The target is glutathione-dependent peroxiredoxin.

Target sequence: MPEPPQEDTQPMTIQTGDSIPALTLTEATAEGPRELSTEALFGSGTVVLFGVPGAFTPTCSARHMPGFLQGLDALKAKGVDKVACMAVNDAFVMQAWAKDQGAEGKVTMIADGSAAFTKALGLEFDLTARGLGLRCQRFVLVAKDGKVAHVAVEAPGAFEVSSAEAVLAAL

Starting minibinder: SNPDEEEEYEEFMFQMEMLMEMMMNYFRRFMRRKRALEAMGTEESRRRIRKLDERFRREMLNFMRRAMRIFERYMRAMARHQ

The two are predicted to dock like this:
């Protein structure tokens, strides 16, 4: 009886209709890193997750995070229960960035420092040539009860489809 | 040659190279998974192949759209330098 050949466990890029991959995430908090399962974060309600190539980098700090902070009330009015941000950075960098941006207590900060969630979403962005190493692509995703209702991924260098304004228009 | 125009072209080429690398990596994953399903030879695996092919087509369209956006940004940047 043939055992199936070793299947590539690397998921294909996340698309609308997919379930959020099951994983234990690292949340960056003012009290230090803590575990947060994808079931706990995404399993019920409407959650907006946006991903950035890196904390403290220019577009992330100047536009992406500030836009979501400014849009939080509008998102909540449209039924969004939580907004989360992820990047391939450790929890200490992510917490420092959350403090710098005024995001503490407002945006759930996911420190994907080993790129485990990035790889599970199929959203790797190799910026080794720019001295950043493996990062995640810039994107936004809306999950409803653990299923992807909307996802938009930026072309390299772009900030056009993953903004809070773009999510509000899609809801 | 205009140094600002050269810088814009180099950034455009870098962005396109990154996108092509992402596309090639996606294609390799797709082929590996498809070959594994083909080796199973079951009715369930054939249904999974059809779904995988559909996902691949959608993602290739996404890559094409992203390539067009990189090109469009480059053209706008070049127009601003004129």
């Amino acid at each position: 009886m043939p055992e199936p050949p070793q299947e590539d466990t690397q998921p294909m890029t996340i698309q609308t209709g997919d379930s959020i991959p099951a994983l234990t995430l690292t949340e960056a908090t003012a009290e230090g890193p803590r575990e947060l399962s994808t079931e706990a974060l995404f399993g019920s309600g409407t959650v907006v997750l946006f991903g950035v190539p890196g904390a403290f980098t220019p577009t992330c700090s100047a536009r992406h995070m500030p836009g979501f902070l400014q849009g939080l009330d509008a998102l909540k009015a449209k039924g969004v229960d939580k907004v989360a941000c992820m990047a391939v950075n450790d929890a200490f960098v992510m917490q420092a960035w959350a403090k710098d941006q005024g995001a503490e207590g407002k945006v759930t900060m996911i420190a994907d420092g080993s790129a485990a969630f990035t790889k599970a979403l199929g959203l790797e962005f190799d910026l080794t040539a720019r001295g950043l190493g493996l990062r995640c692509q810039r994107f936004v995703l809306v999950a409803k009860d653990g299923k992807v209702a909307h996802v938009a991924v930026e072309a390299p260098g772009a900030f056009e489809v993953s903004s809070a304004e773009a999510v509000l228009a899609a809801l | 040659s205009n140094p600002d125009e050269e810088e814009e072209y180099e950034e455009f080429m870098f962005q396109m190279e990154m996108l092509m690398e992402m596309m090639m990596n996606y294609f390799r994953r797709f082929m590996r998974r498809k070959r594994a399903l083909e080796a199973m030879g079951t009715e369930e695996s054939r249904r999974r192949i059809r779904k995988l092919d559909e996902r691949f087509r959608r993602e290739m369209l996404n890559f094409m759209r992203r390539a067009m956006r990189i090109f469009e940004r480059y053209m706008r940047a070049m127009a601003r330098h004129q």

None of these binders was made or tested; all structures and binding effects are computed predictions.

Q: Binder R29 rests on target M12 and forms a salt bridge with E124, while binder R66 hydrogen-bonds to target Q137 and lies against E154 and A155. What do R29->K and R66->I do together?

A: Predicted binding is far weaker, and the mutant cannot be placed reliably on the target. Lysine keeps the charge, whereas isoleucine sacrifices reach and hydrogen bonding, so R66->I is the likelier cause. The starting design remains the running best.

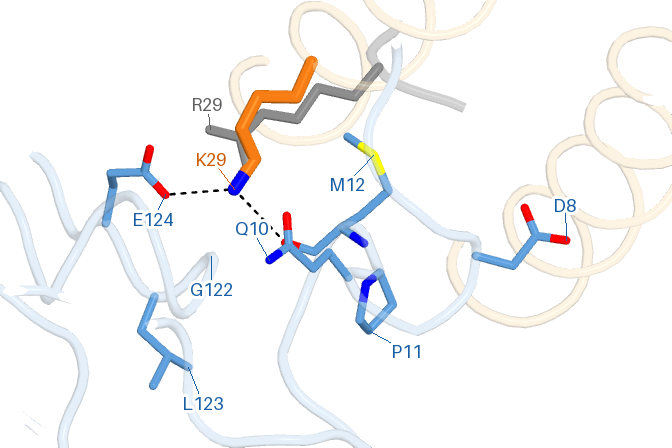
R29->K near target M12 and E124, with the old side chain gray, the new one orange and target residues blue. In every panel, a dashed line is a polar contact in that particular model; only those that persist from model to model count as bonds in the text.

Q: Binder R69 pairs with target E160, and binder R73 touches target A158 and hydrogen-bonds to the P156 backbone. What follows from R69->L with R73->E?

A: The pair makes predicted binding much weaker, leaving no trustworthy arrangement to inspect. Removing two positive charges and adding a negative one near target E160 plausibly turns attraction into repulsion.

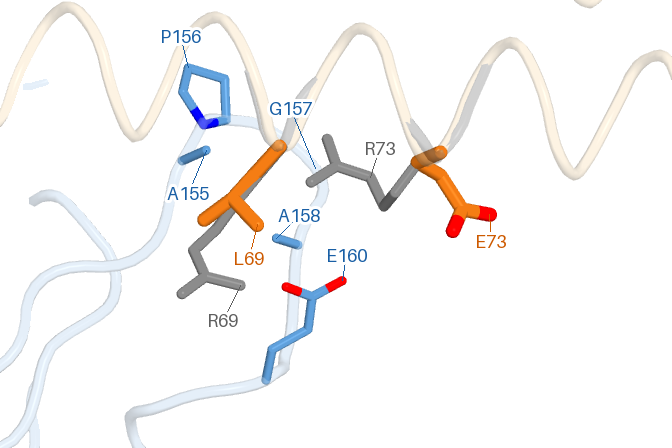
R69->L and R73->E, overlaid on the earlier design's pose, near target P156, A158 and E160.

Q: What if binder R73, with those contacts to target P156 and A158, changes alone through R73->M?

A: Predicted binding is stronger, and this becomes the running best. M73 gives up the hydrogen bond but lies against target G157 and A158, suggesting that these small loop residues suit a flexible, nonpolar partner. Elsewhere, binder F14, R29 and R69 gain contacts with target L127, P11 and A155, respectively.

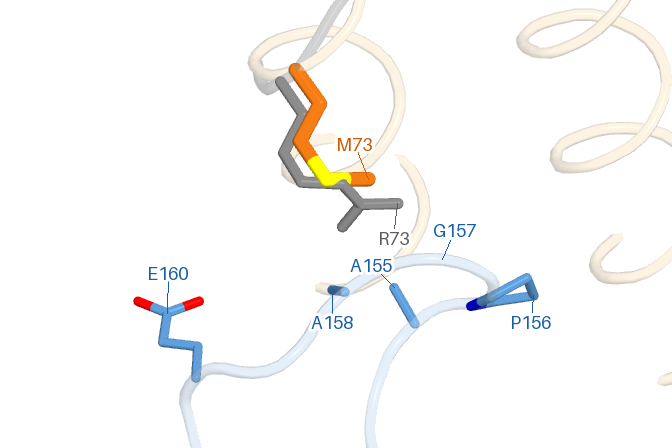
R73->M beside target P156, G157 and A158.

Q: Binder Y26 covers target M12 and T13, and binder R66 meets target Q137, V153, E154 and A155. How does Y26->Q with R66->I fare?

A: Far weaker binding is predicted, with no dependable binding geometry. Both mutants containing R66->I have now suffered, although losing the aromatic ring over target M12 could also matter here.

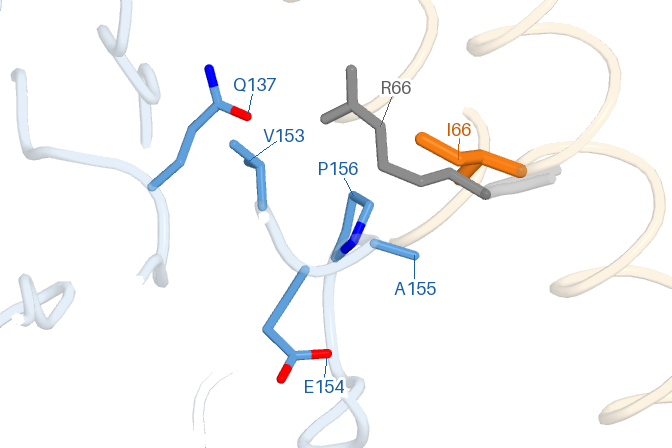
R66->I beside target Q137, V153, E154 and A155.

Q: Binder E11 and R69 form salt bridges with target R130 and E160, respectively, and binder R58 hydrogen-bonds to target Q15. What happens with E11->D, R58->H and R69->W?

A: Predicted binding becomes much weaker, and the binder's placement is uncertain. Aspartate shortens one salt-bridge partner and tryptophan replaces another with uncharged bulk. Either could be costly, but no single mutation can be blamed.

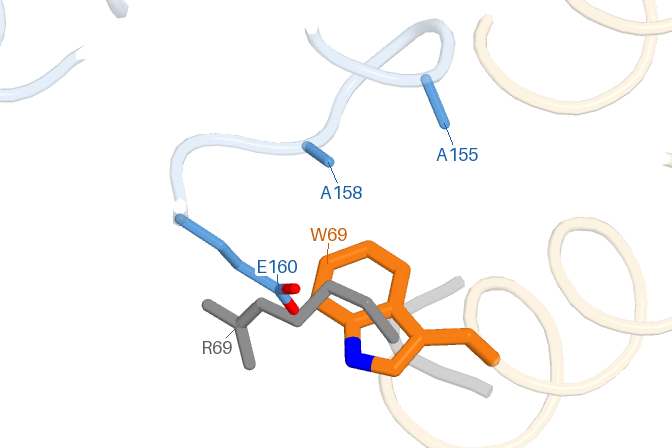
R69->W near target A155, A158 and E160.

Q: Binder M22 sits against target F125 and Q137, and binder R58 bonds to target Q15. What is the effect of M22->I plus R58->N?

A: The result is stronger predicted binding, and both mutations join the running best. I22 keeps the same partners, while N58 only grazes target Q15. A less flexible hydrophobic side chain may suit target F125, but the contacts do not explain the gain or show which mutation supplies it.

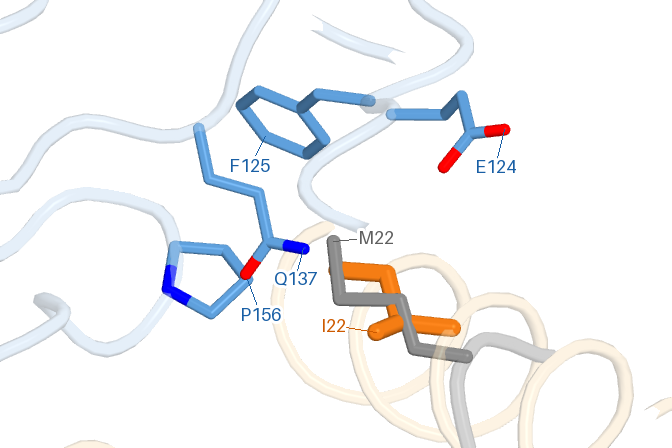
M22->I beside target F125 and Q137.

Q: The binder's own Q15 touches target P156, while binder R48 has no lasting partner in the running best. What do Q15->M and R48->A change?

A: Predicted binding stays about the same, so neither is kept. M15 reaches target G157 as well as P156, and A48 makes no steady contact. The extra contact apparently adds little.

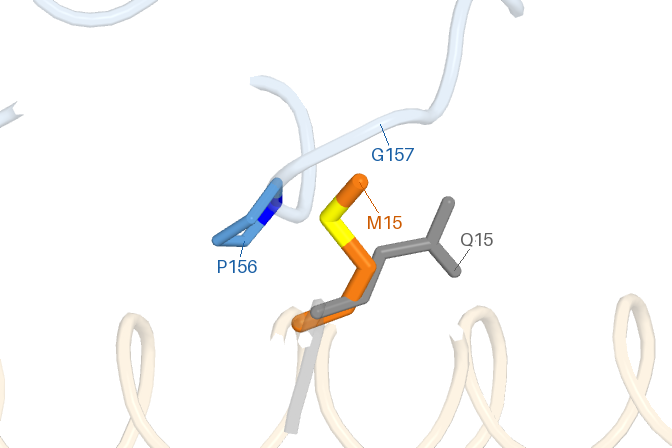
Binder Q15->M near target P156 and G157.

Q: Binder R29 meets target M12 and E124, binder R48 lacks a steady partner, and binder R66 spans target Q137 and V153 through A155. How do R29->F, R48->T and R66->K fare together?

A: This mutant is predicted to bind far more weakly. F29 touches target Q10 and M12 but loses the E124 salt bridge, K66 retains only target A155, and T48 stays unengaged. The lost charge pair and the reduced coverage are both plausible causes.

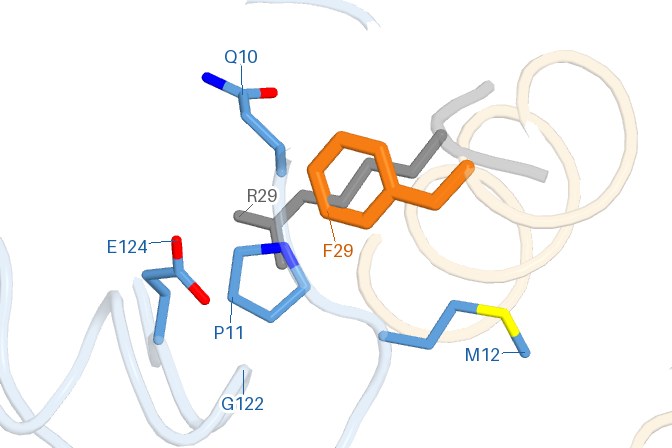
R29->F near target Q10, M12 and E124.

Q: Binder M18 lies against target F125 and P156, whereas binder K51 makes no regular contact. What comes of M18->Q with K51->E?

A: Predicted binding is essentially unchanged, and the running best stands. Q18 touches the same residues and E51 remains free. Glutamine is close to methionine in length, so shape may matter more than hydrophobicity here.

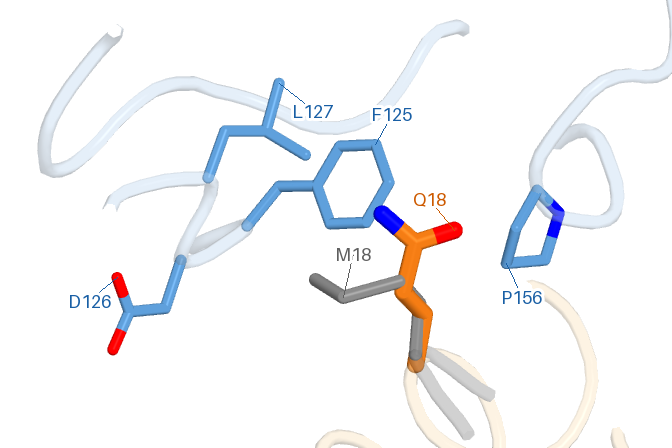
M18->Q beside target F125 and P156.

Q: Binder Q15 touches target P156, binder R29 meets target M12 and E124, and binder E59 rests on target T13. What do Q15->N, R29->K and E59->Q do?

A: Together they make predicted binding stronger, and all three are carried forward. N15 stays on target P156, while Q59 leaves target T13. K29 keeps target M12 and the E124 salt bridge, adding contact with Q10 and a hydrogen bond to the P11 backbone. That fit may help, though its contribution is not isolated. It also suggests that lysine was not the first mutant's main problem.

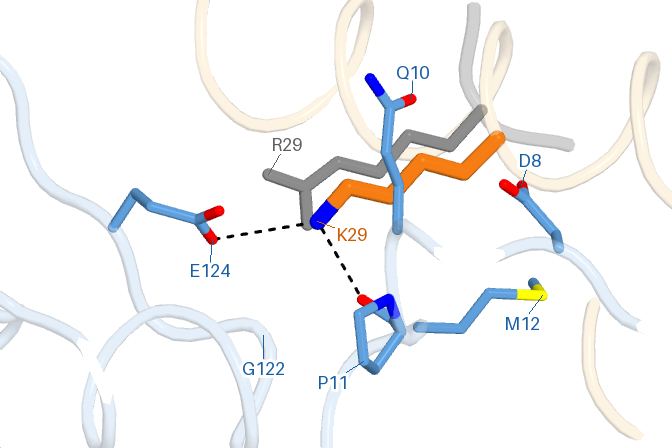
R29->K among target Q10, P11, M12 and E124.

Q: Binder M18 contacts target F125 and P156, and binder R69 touches target A155 while pairing with E160. What about M18->Q with R69->T?

A: There is little change in predicted binding, and neither is adopted. Q18 keeps its partners, and T69 holds only target A155. Binder R76 takes up the salt bridge with target E160, which may compensate.

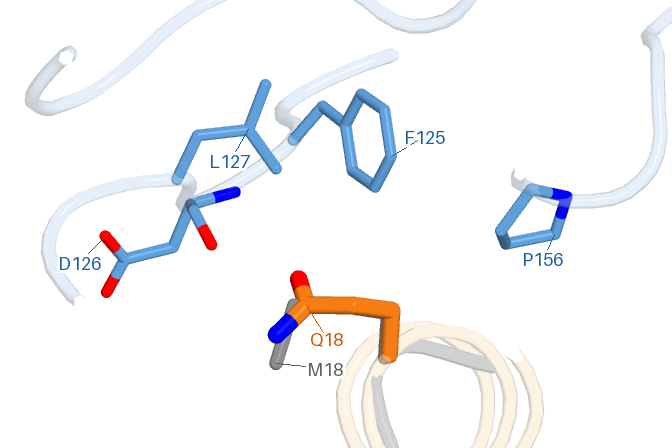
M18->Q near target F125, L127 and P156.

Q: Binder K29 engages target Q10, P11, M12 and E124, while binder E8 and K51 have no stable partners. How does a mutant with E8->D, K29->R and K51->E compare?

A: Predicted binding is about level with the running best, which stays. R29 keeps the bonds to target P11 and E124, and gains a hydrogen bond to Q10 while leaving M12. Binder D8 and E51 remain unengaged. Either positive residue seems to serve at position 29.

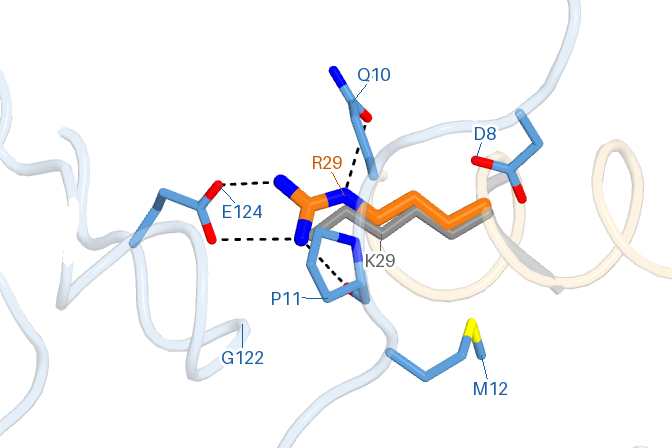
K29->R among target Q10, P11, M12 and E124.

Q: Neither N25 nor F71 of the binder touches the target consistently. What results from N25->R and F71->M?

A: Predicted binding hardly moves, and both are dropped. M71 makes no steady contact. R25 reaches target E124 without forming a salt bridge, perhaps adding little because binder K29 already pairs with that charge.

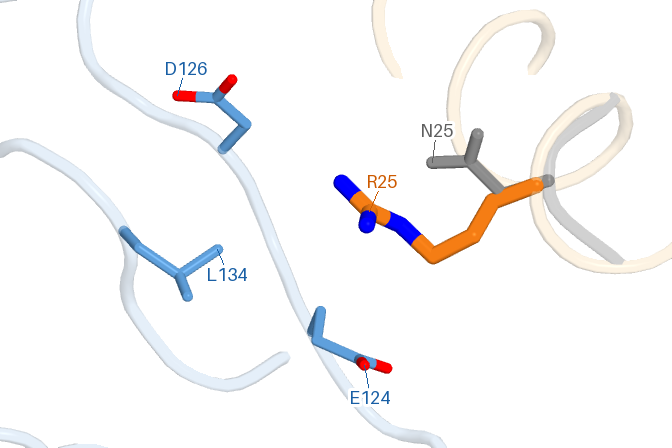
N25->R near target E124, D126 and L134.

Q: Binder M18 sits on target F125 and P156, binder N25 is free, and binder F30 leans on target M12. What do M18->Q, N25->R and F30->Y bring?

A: Similar binding is predicted, so the running best is retained. Q18 keeps its contacts, R25 touches target E124, and Y30 only brushes target M12. The effects may each be small, or may cancel.

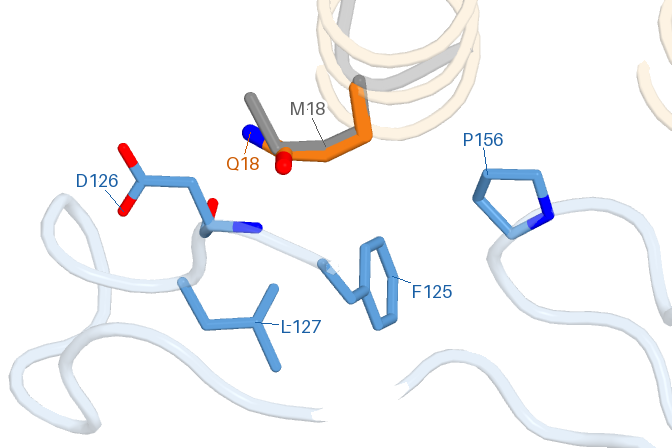
M18->Q with target F125, D126, L127 and P156.

Q: Binder R32 touches target D8, and binder R66 bonds to target Q137 while covering V153, E154 and A155. What happens with R32->E and R66->F?

A: Predicted binding holds roughly steady, and neither is kept. E32 loses its contact. F66 gives up the hydrogen bond but still covers target V153 through A155. Given the isoleucine and lysine mutants, broad coverage may matter more here than charge, although position 66 never changes alone.

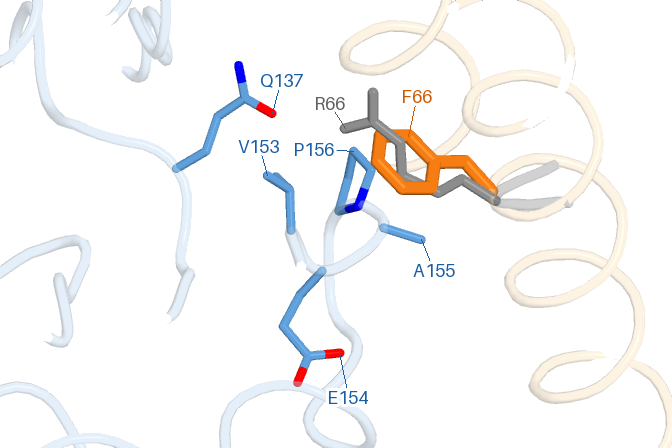
R66->F beside target Q137, V153, E154 and A155.

The best design overall carries Q15->N, M22->I, R29->K, R58->N, E59->Q and R73->M. Its predicted binding is far stronger than the starting design's, and its interface is modelled with confidence.

Final sequence: SNPDEEEEYEEFMFNMEMLMEIMMNYFRKFMRRKRALEAMGTEESRRRIRKLDERFRNQMLNFMRRAMRIFEMYMRAMARHQ

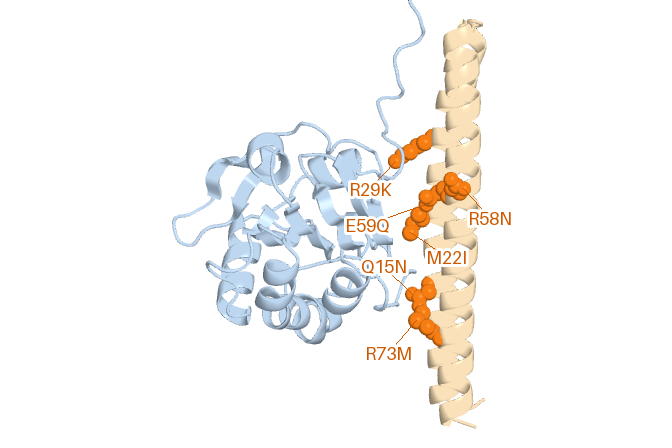
The final complex, with the target pale blue, the binder pale orange and side chains that differ from the start as orange spheres.

The predictions favor a binder that combines close packing with complementary charges. On its first helix, M18 and I22 cover target F125, with glutamine tolerated at 18, while aromatic Y26 and F30 cover target M12. Position 29 appears to need lysine or arginine facing target E124. On the second helix, position 66 suits a large side chain, arginine or phenylalanine, spanning target V153 through A155. Methionine at 73, against target G157 and A158, is the only gain traced to a single mutation. Binder E11, R55 and R69 supply salt bridges to target R130, D18 and E160, respectively.

The predictions argue against isoleucine or lysine at 66, removing the charge at 29, leucine or tryptophan at 69, and glutamate at 73, though each warning comes from mutations made in combination.